Minibinder design against the YjcQ protein

The target was YjcQ, a protein from Bacillota; the sequence used may represent a single domain of it.

Target sequence: MELDAKQKVLLAIYTEYQKDLPDMEREISFKNLDLDNKIFRIAIDKLQNEQMINGATIIRGGNSHIPLHVNVGDIKMTRQGIDFVEQKLQIDRTLTGVEKVKVISQNATKWGWEQLKDLAAKVLSEMLK

Starting binder, 63 residues: SRTIVYNITIDEDDIEDHFREVREKAGRVIIVRKIIGGTIWYIVIYRNAQGDWVILIVEVRPN

Predicted complex (target, then binder):
């Protein structure tokens, strides 16, 4: 089953958000997620418009509807975004952050999405220190 | 009209592609390069669709 770009970005943000100290600027990038840069910026814009995330800065050009740049460092998950991901992946809301990230890692493996597997592994490593 | 200032950080490897896109999508643009304290900065100035002046203060992150 294939994920679209918007879903991929949302899952990555959700995963990073489980940390006590998320670092969205470092972790949520088109390079880390292996997405086209333009597609990544559009995904952030859409997620914010749909109220799945909050806090992105969308910088637009003169006569283009495509964002020229997005600052992601202050992104937070909304309740709607959390509920969407947890319902989609059947994640029990009472699980710990570590347990939730383990579920993400298992799904990333099933989907063959190496970039999400790598992010989840990094997040687990930091949370278990 | 208003002036809007954004601070952004762009990896050194991405600068050429960023400015190609800026020139394509922002129309007329002024780009000034500065080196301050060993760090490369760009000042990018253009008008947005609302007629505001946008100033991007771009810090270049080295490889």

The site on the target centred on a strand (Thr57 to Ile59), a loop (Arg60 to Pro67) and a second strand carrying Leu68, His69 and Asn71. Nearby helices supplied Glu25, Phe30, Lys31, Asn37, Lys38 and Arg41. All structures and binding outcomes here were estimated by computation, and none was measured.

Each trial made one replacement in the baseline, meaning the best design up to that point. The starting binder was the first baseline.

Trial 1. Isoleucine 8 to asparagine gave what was likely a much poorer binder than the baseline. Ile8, in the binder's first strand, had packed against the target's His69, and the variant could not be placed reliably on the target. Asparagine is polar and less suited to strands than isoleucine, so the replacement may have cost both nonpolar contact and local order. Ile8 was retained.

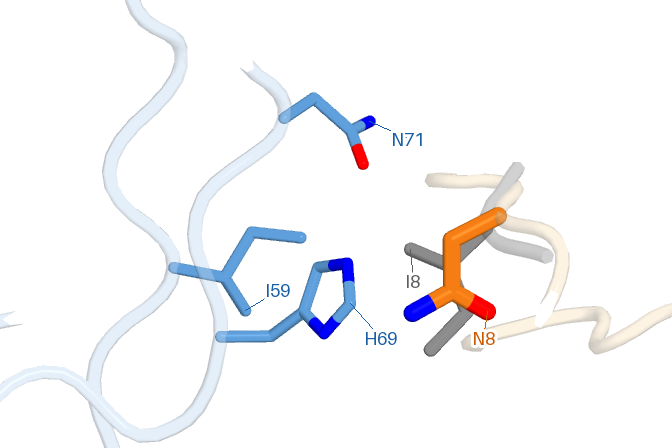
Isoleucine 8 to asparagine, laid onto the baseline pose near target Ile59, His69 and Asn71, with the old side chain gray, the new one orange and target residues blue. Dashes in these pictures mark polar contacts in a single prediction; a bond that most other predictions lack is treated as absent in the text.

Trial 2. With isoleucine 10 to glutamate, predicted binding dropped sharply. Ile10, in the same binder strand, had only grazed the target's His69, and no dependable pose emerged for the variant. So slight a contact did not explain the loss, although a charge there may have disturbed the strand's own packing. The baseline was unchanged.

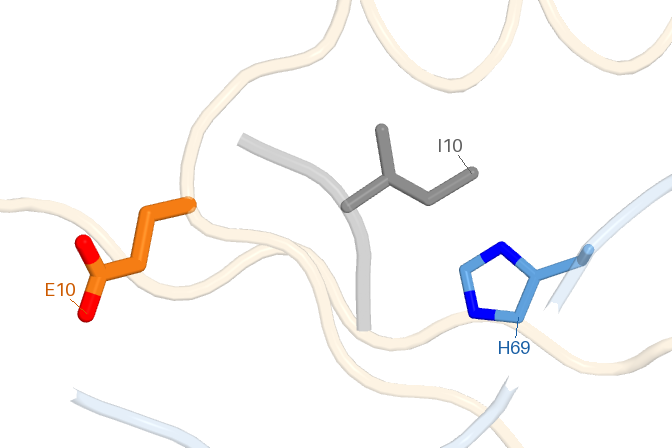
Isoleucine 10 to glutamate, laid onto the baseline pose beside target His69.

Trial 3. Introduced into the baseline, asparagine 7 to serine greatly loosened modelled binding. The binder's Asn7, also in the first strand, had made a backbone hydrogen bond to the target's Asn71, whereas the variant's position on the target was uncertain. Serine has the same backbone groups, so this contact offered no clear explanation. Asn7 stayed.

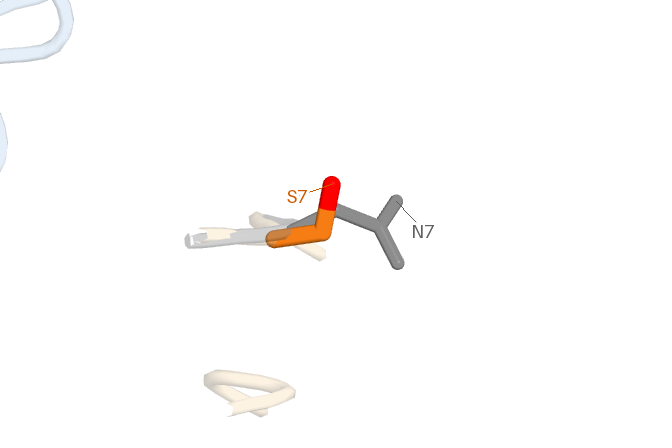
Asparagine 7 to serine, laid onto the baseline pose, with no target residue near enough to be drawn.

Trial 4. Following isoleucine 8 to leucine, the complex was predicted to be far less stable. Where Ile8 had rested on the target's His69, the leucine variant yielded no trustworthy arrangement. Leucine matches isoleucine in size and nonpolar character but branches one carbon farther from the backbone. Together with the asparagine result, this suggested that the position depended on isoleucine's shape or strand preference, and Ile8 was kept.

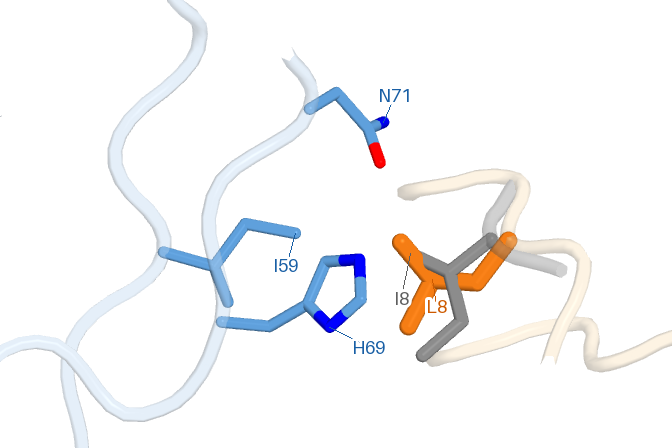
Isoleucine 8 to leucine, laid onto the baseline pose near target Ile59, His69 and Asn71.

Trial 5. The histidine 18 to phenylalanine variant's computed affinity improved over the baseline. His18, in the binder's helix, had made no consistent contact with the target, while Phe18 brushed the target's Leu68 and His69. A nonpolar ring plausibly suited the surface around Leu68 better, though such light contact might not have explained the whole gain. This variant became the baseline.

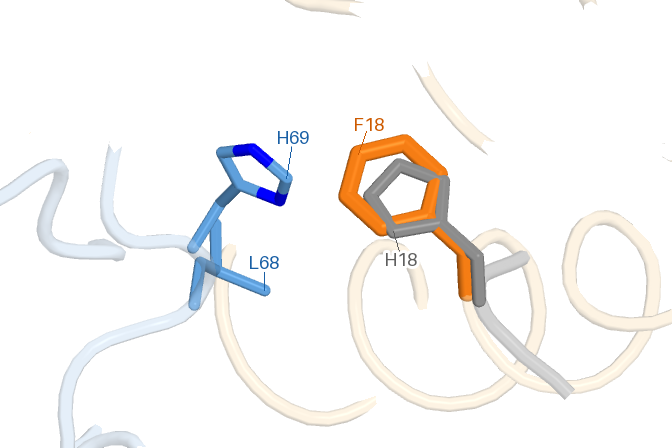
Histidine 18 to phenylalanine, with target Leu68 and His69.

Trial 6. Aspartate 14 to valine improved predicted binding. In the binder's helix, Asp14 had formed a salt bridge with the target's Lys31; Val14 packed against the target's Phe30 instead. A close approach of like charges, between binder Lys25 and target Arg41, also disappeared. Covering an aromatic ring may have been worth more than the ion pair, especially as other binder aspartates lay near Lys31. Val14 joined Phe18 in the baseline.

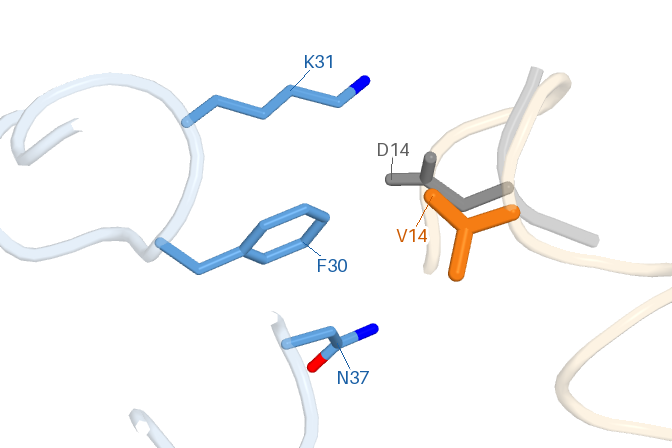
Aspartate 14 to valine, with target Phe30, Lys31 and Asn37.

Trial 7. Aspartate 13 to asparagine produced what was expected to be a far poorer binder than the baseline. Asp13, in the binder's helix, had been salt-bridged to the target's Lys31, which Asn13 hardly reached. The bridge from binder Asp11 to that lysine was lost too. Since the amide kept nearly the same shape, the missing charge was the probable cause, and it may have mattered more with Asp14 already gone. Asp13 was retained.

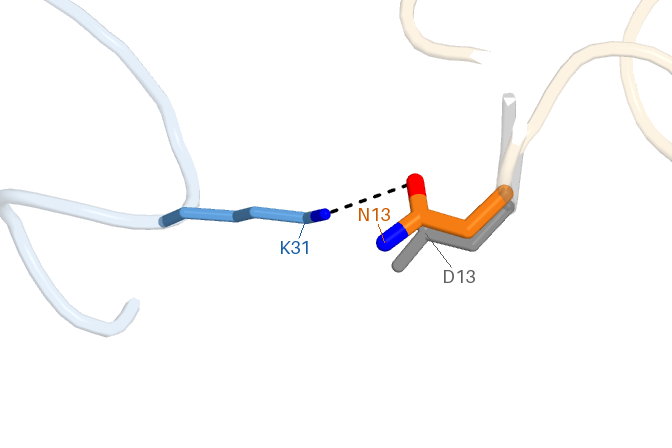
Aspartate 13 to asparagine, with target Lys31.

Trial 8. With lysine 25 to glutamine, modelled binding rose. Lys25, in the binder's helix, had packed on the target's Ser64 and Leu68 and made a backbone-to-backbone hydrogen bond with Gly62, but its charge sat close to the target's Lys38. Gln25 kept that packing, added packing on Gly61, and hydrogen-bonded to the backbone of Gly61 and Ile66 in place of Gly62. The neutral amide appeared to relieve the repulsion while satisfying exposed backbone groups in the loop. Gln25 was carried into the baseline.

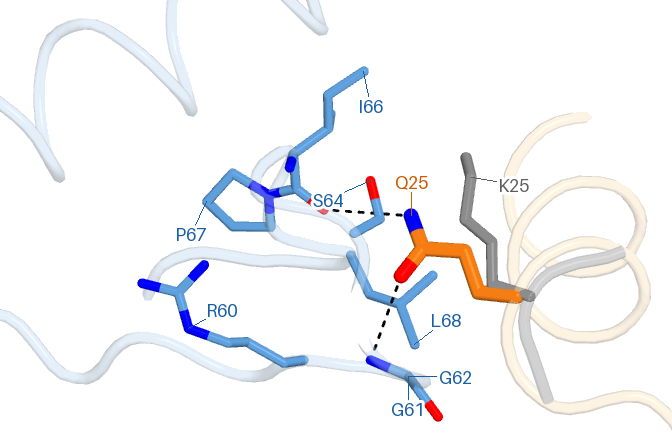
Lysine 25 to glutamine, with the target's Arg60, Gly61, Gly62, Ser64, Ile66, Pro67 and Leu68.

Trial 9. Introduced into the baseline, asparagine 48 to phenylalanine left predicted binding about the same. Asn48, in the binder's third strand, had skimmed the target's Arg60 and Gly61. Phe48 lay against both and against Gly62, but binder Ala49 lost its own packing on Gly62. The ring seemed to exchange one loop contact for another, and it was not adopted.

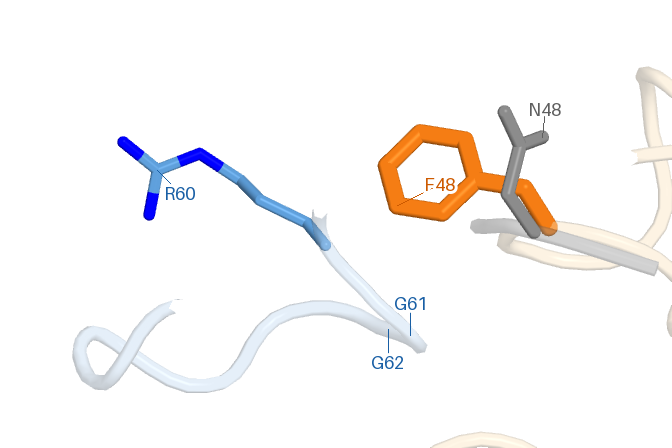
Asparagine 48 to phenylalanine, with target Arg60, Gly61 and Gly62.

Trial 10. Following glutamine 50 to glutamate, the modelled complex was about equally stable. Neither side chain at this binder loop position made lasting contact with the target. The added negative charge apparently found no partner, and the baseline kept Gln50.

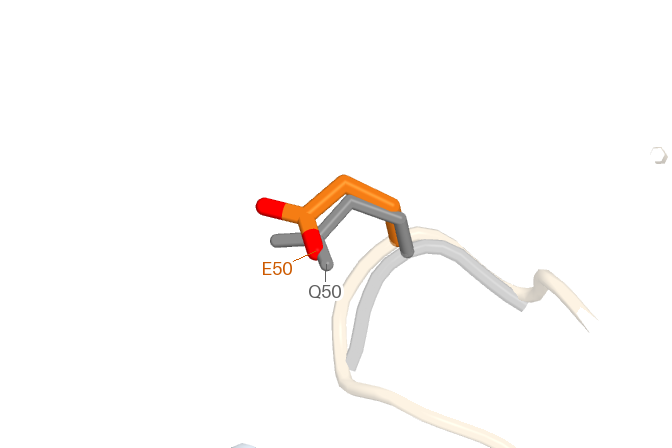
Glutamine 50 to glutamate, with no target residue near enough to be drawn.

Trial 11. The tyrosine 46 to glutamine variant's computed affinity declined steeply relative to the baseline. Tyr46, in the binder's third strand, had hydrogen-bonded to the backbone of the target's Arg60 and packed against Arg60, Gly61 and Leu68. With glutamine, no binding mode could be assigned reliably. An amide can also form hydrogen bonds, but it probably lacked the reach and broad flat face with which tyrosine spanned the loop and Leu68. Tyr46 stayed.

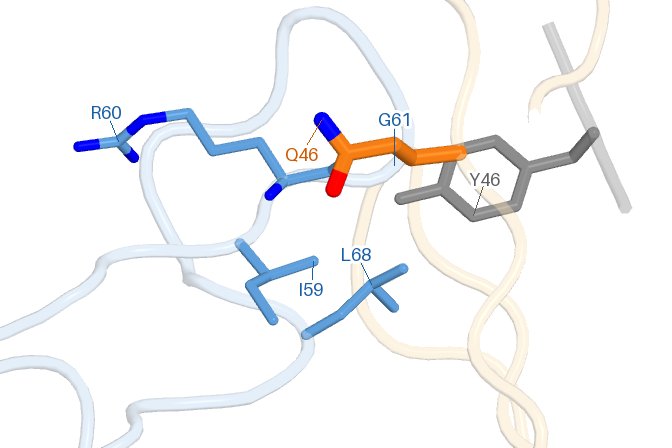
Tyrosine 46 to glutamine, laid onto the baseline pose near target Ile59, Arg60, Gly61 and Leu68.

Trial 12. Tyrosine 6 to leucine weakened predicted binding. Both side chains, in the binder's first strand, packed on the target's Thr57 and Ile59. Elsewhere, binder Ile10 lost its packing on His69, Tyr46 its packing on Leu68, and Glu21 its salt bridge to Lys38, while Gln25 gained a hydrogen bond to the Gly62 backbone. These scattered changes suggested that the larger ring had helped seat the whole binder. Tyr6 was retained.

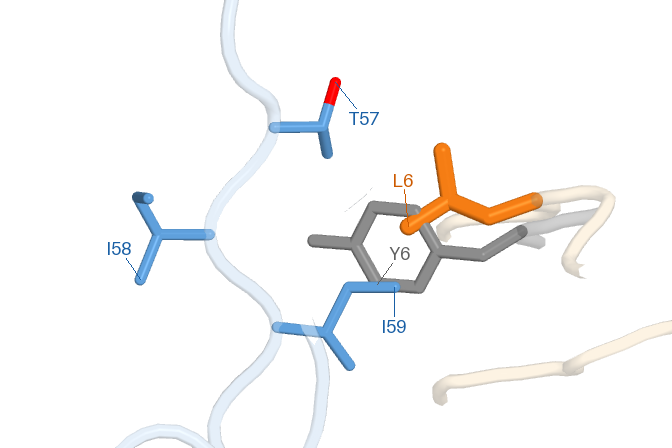
Tyrosine 6 to leucine, with target Thr57, Ile58 and Ile59.

Trial 13. Leucine 56 to phenylalanine gave what was likely a much poorer binder than the baseline. Leu56, in the binder's fourth strand, had packed on the target's Ile59, and Phe56 reached Leu68 as well. Binder Tyr46 gained a hydrogen bond to the Gly61 backbone, and binder Arg61 a salt bridge to target Glu25. However, the binder's Tyr6 left Thr57, Phe18 left Leu68, and Asn7 lost its backbone hydrogen bond to Asn71. The bulkier ring may have wedged the binder away from these established contacts, and Leu56 was kept.

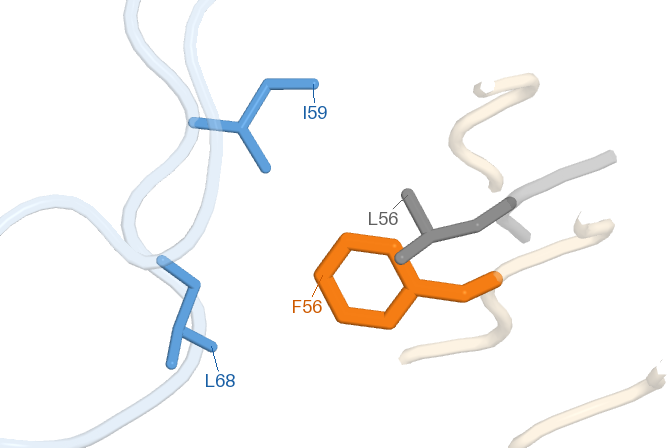
Leucine 56 to phenylalanine, with target Ile59 and Leu68.

Trial 14. With phenylalanine 18 to methionine, predicted binding stayed roughly level. By this stage binder Phe18 packed on the target's Leu68, and Met18 did likewise. Binder Gln25 gained a hydrogen bond to the Gly62 backbone but lost its packing on Leu68, and the bridge from Glu21 to target Lys38 disappeared. Taken with the earlier histidine, this suggested that nonpolar bulk mattered here more than an aromatic ring. The baseline kept Phe18.

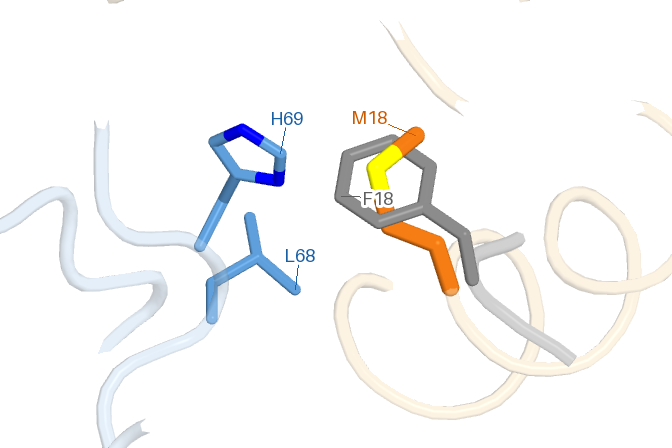
Phenylalanine 18 to methionine, with target Leu68 and His69.

Trial 15. Introduced into the baseline, valine 14 to histidine roughly preserved modelled binding. Binder Val14 had packed on the target's Phe30, and His14 contacted both Phe30 and Lys31. Valine and histidine both covered Phe30 where the original aspartate had not, so that contact seemed more important than a strictly nonpolar side chain. Val14 stayed.

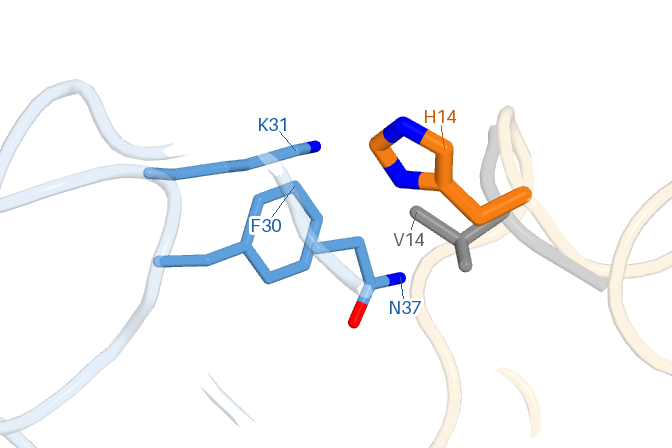
Valine 14 to histidine, with target Phe30, Lys31 and Asn37.

Trial 16. Following leucine 56 to glutamate, the complex was predicted to be much less stable. Binder Leu56 had sat against the target's Ile59, which Glu56 only grazed. Binder Tyr46 lost both its hydrogen bond and its packing with Arg60, and Glu21 lost its bridge to Lys38, although Gln25 gained a hydrogen bond to the Gly62 backbone. A carboxylate was probably a poor neighbour for nonpolar Ile59. With phenylalanine also disfavored, the position appeared to need a nonpolar side chain of moderate size, and Leu56 was retained.

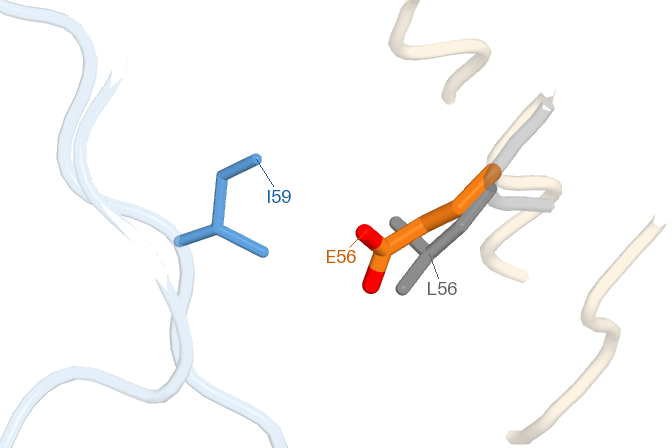
Leucine 56 to glutamate, with target Ile59.

The best design overall came from trial 8 and combined histidine 18 to phenylalanine, aspartate 14 to valine and lysine 25 to glutamine. It was predicted to bind far better than the starting binder, and its interface was modelled with confidence.

Final binder: SRTIVYNITIDEDVIEDFFREVREQAGRVIIVRKIIGGTIWYIVIYRNAQGDWVILIVEVRPN

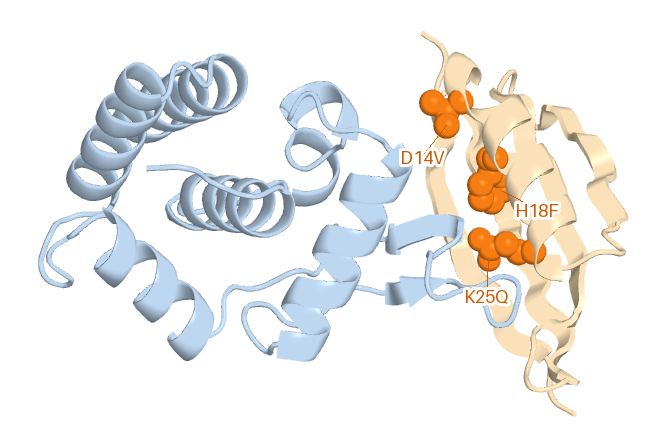
The whole final complex, with the target pale blue, the binder pale orange and the side chains that differ from the start as orange spheres.

Against this target, the predictions favored a binder that covered the surface formed by Ile59, Leu68 and His69 with well-fitted side chains. On the binder's strands, that meant Tyr6 over Thr57 and Ile59, Ile8 and Ile10 against His69, Leu56 against Ile59, and Tyr46 spanning Leu68 and the Arg60 loop. Asn7, with its backbone hydrogen bond to target Asn71, was also preferred, for reasons that remained unclear.

On the binder's helix, the predictions favored valine or histidine at 14 to cover Phe30, phenylalanine or methionine at 18 beside Leu68, and neutral glutamine at 25 to bond with the loop backbone. The acidic Asp11 and Asp13 paired with target Lys31. Binder Glu21 paired with Lys38 and Arg41, and Val22 packed on Leu68, though neither was varied.

The predictions argued against a positive charge at binder position 25, near target Lys38 and Arg41, and against removing the charge at 13. They also disfavored glutamate at 10 or 56, extra bulk at 56, loss of the ring at 6 or 46, and even the modest change to leucine at 8. The replacements tried at 48 and 50 brought no predicted benefit.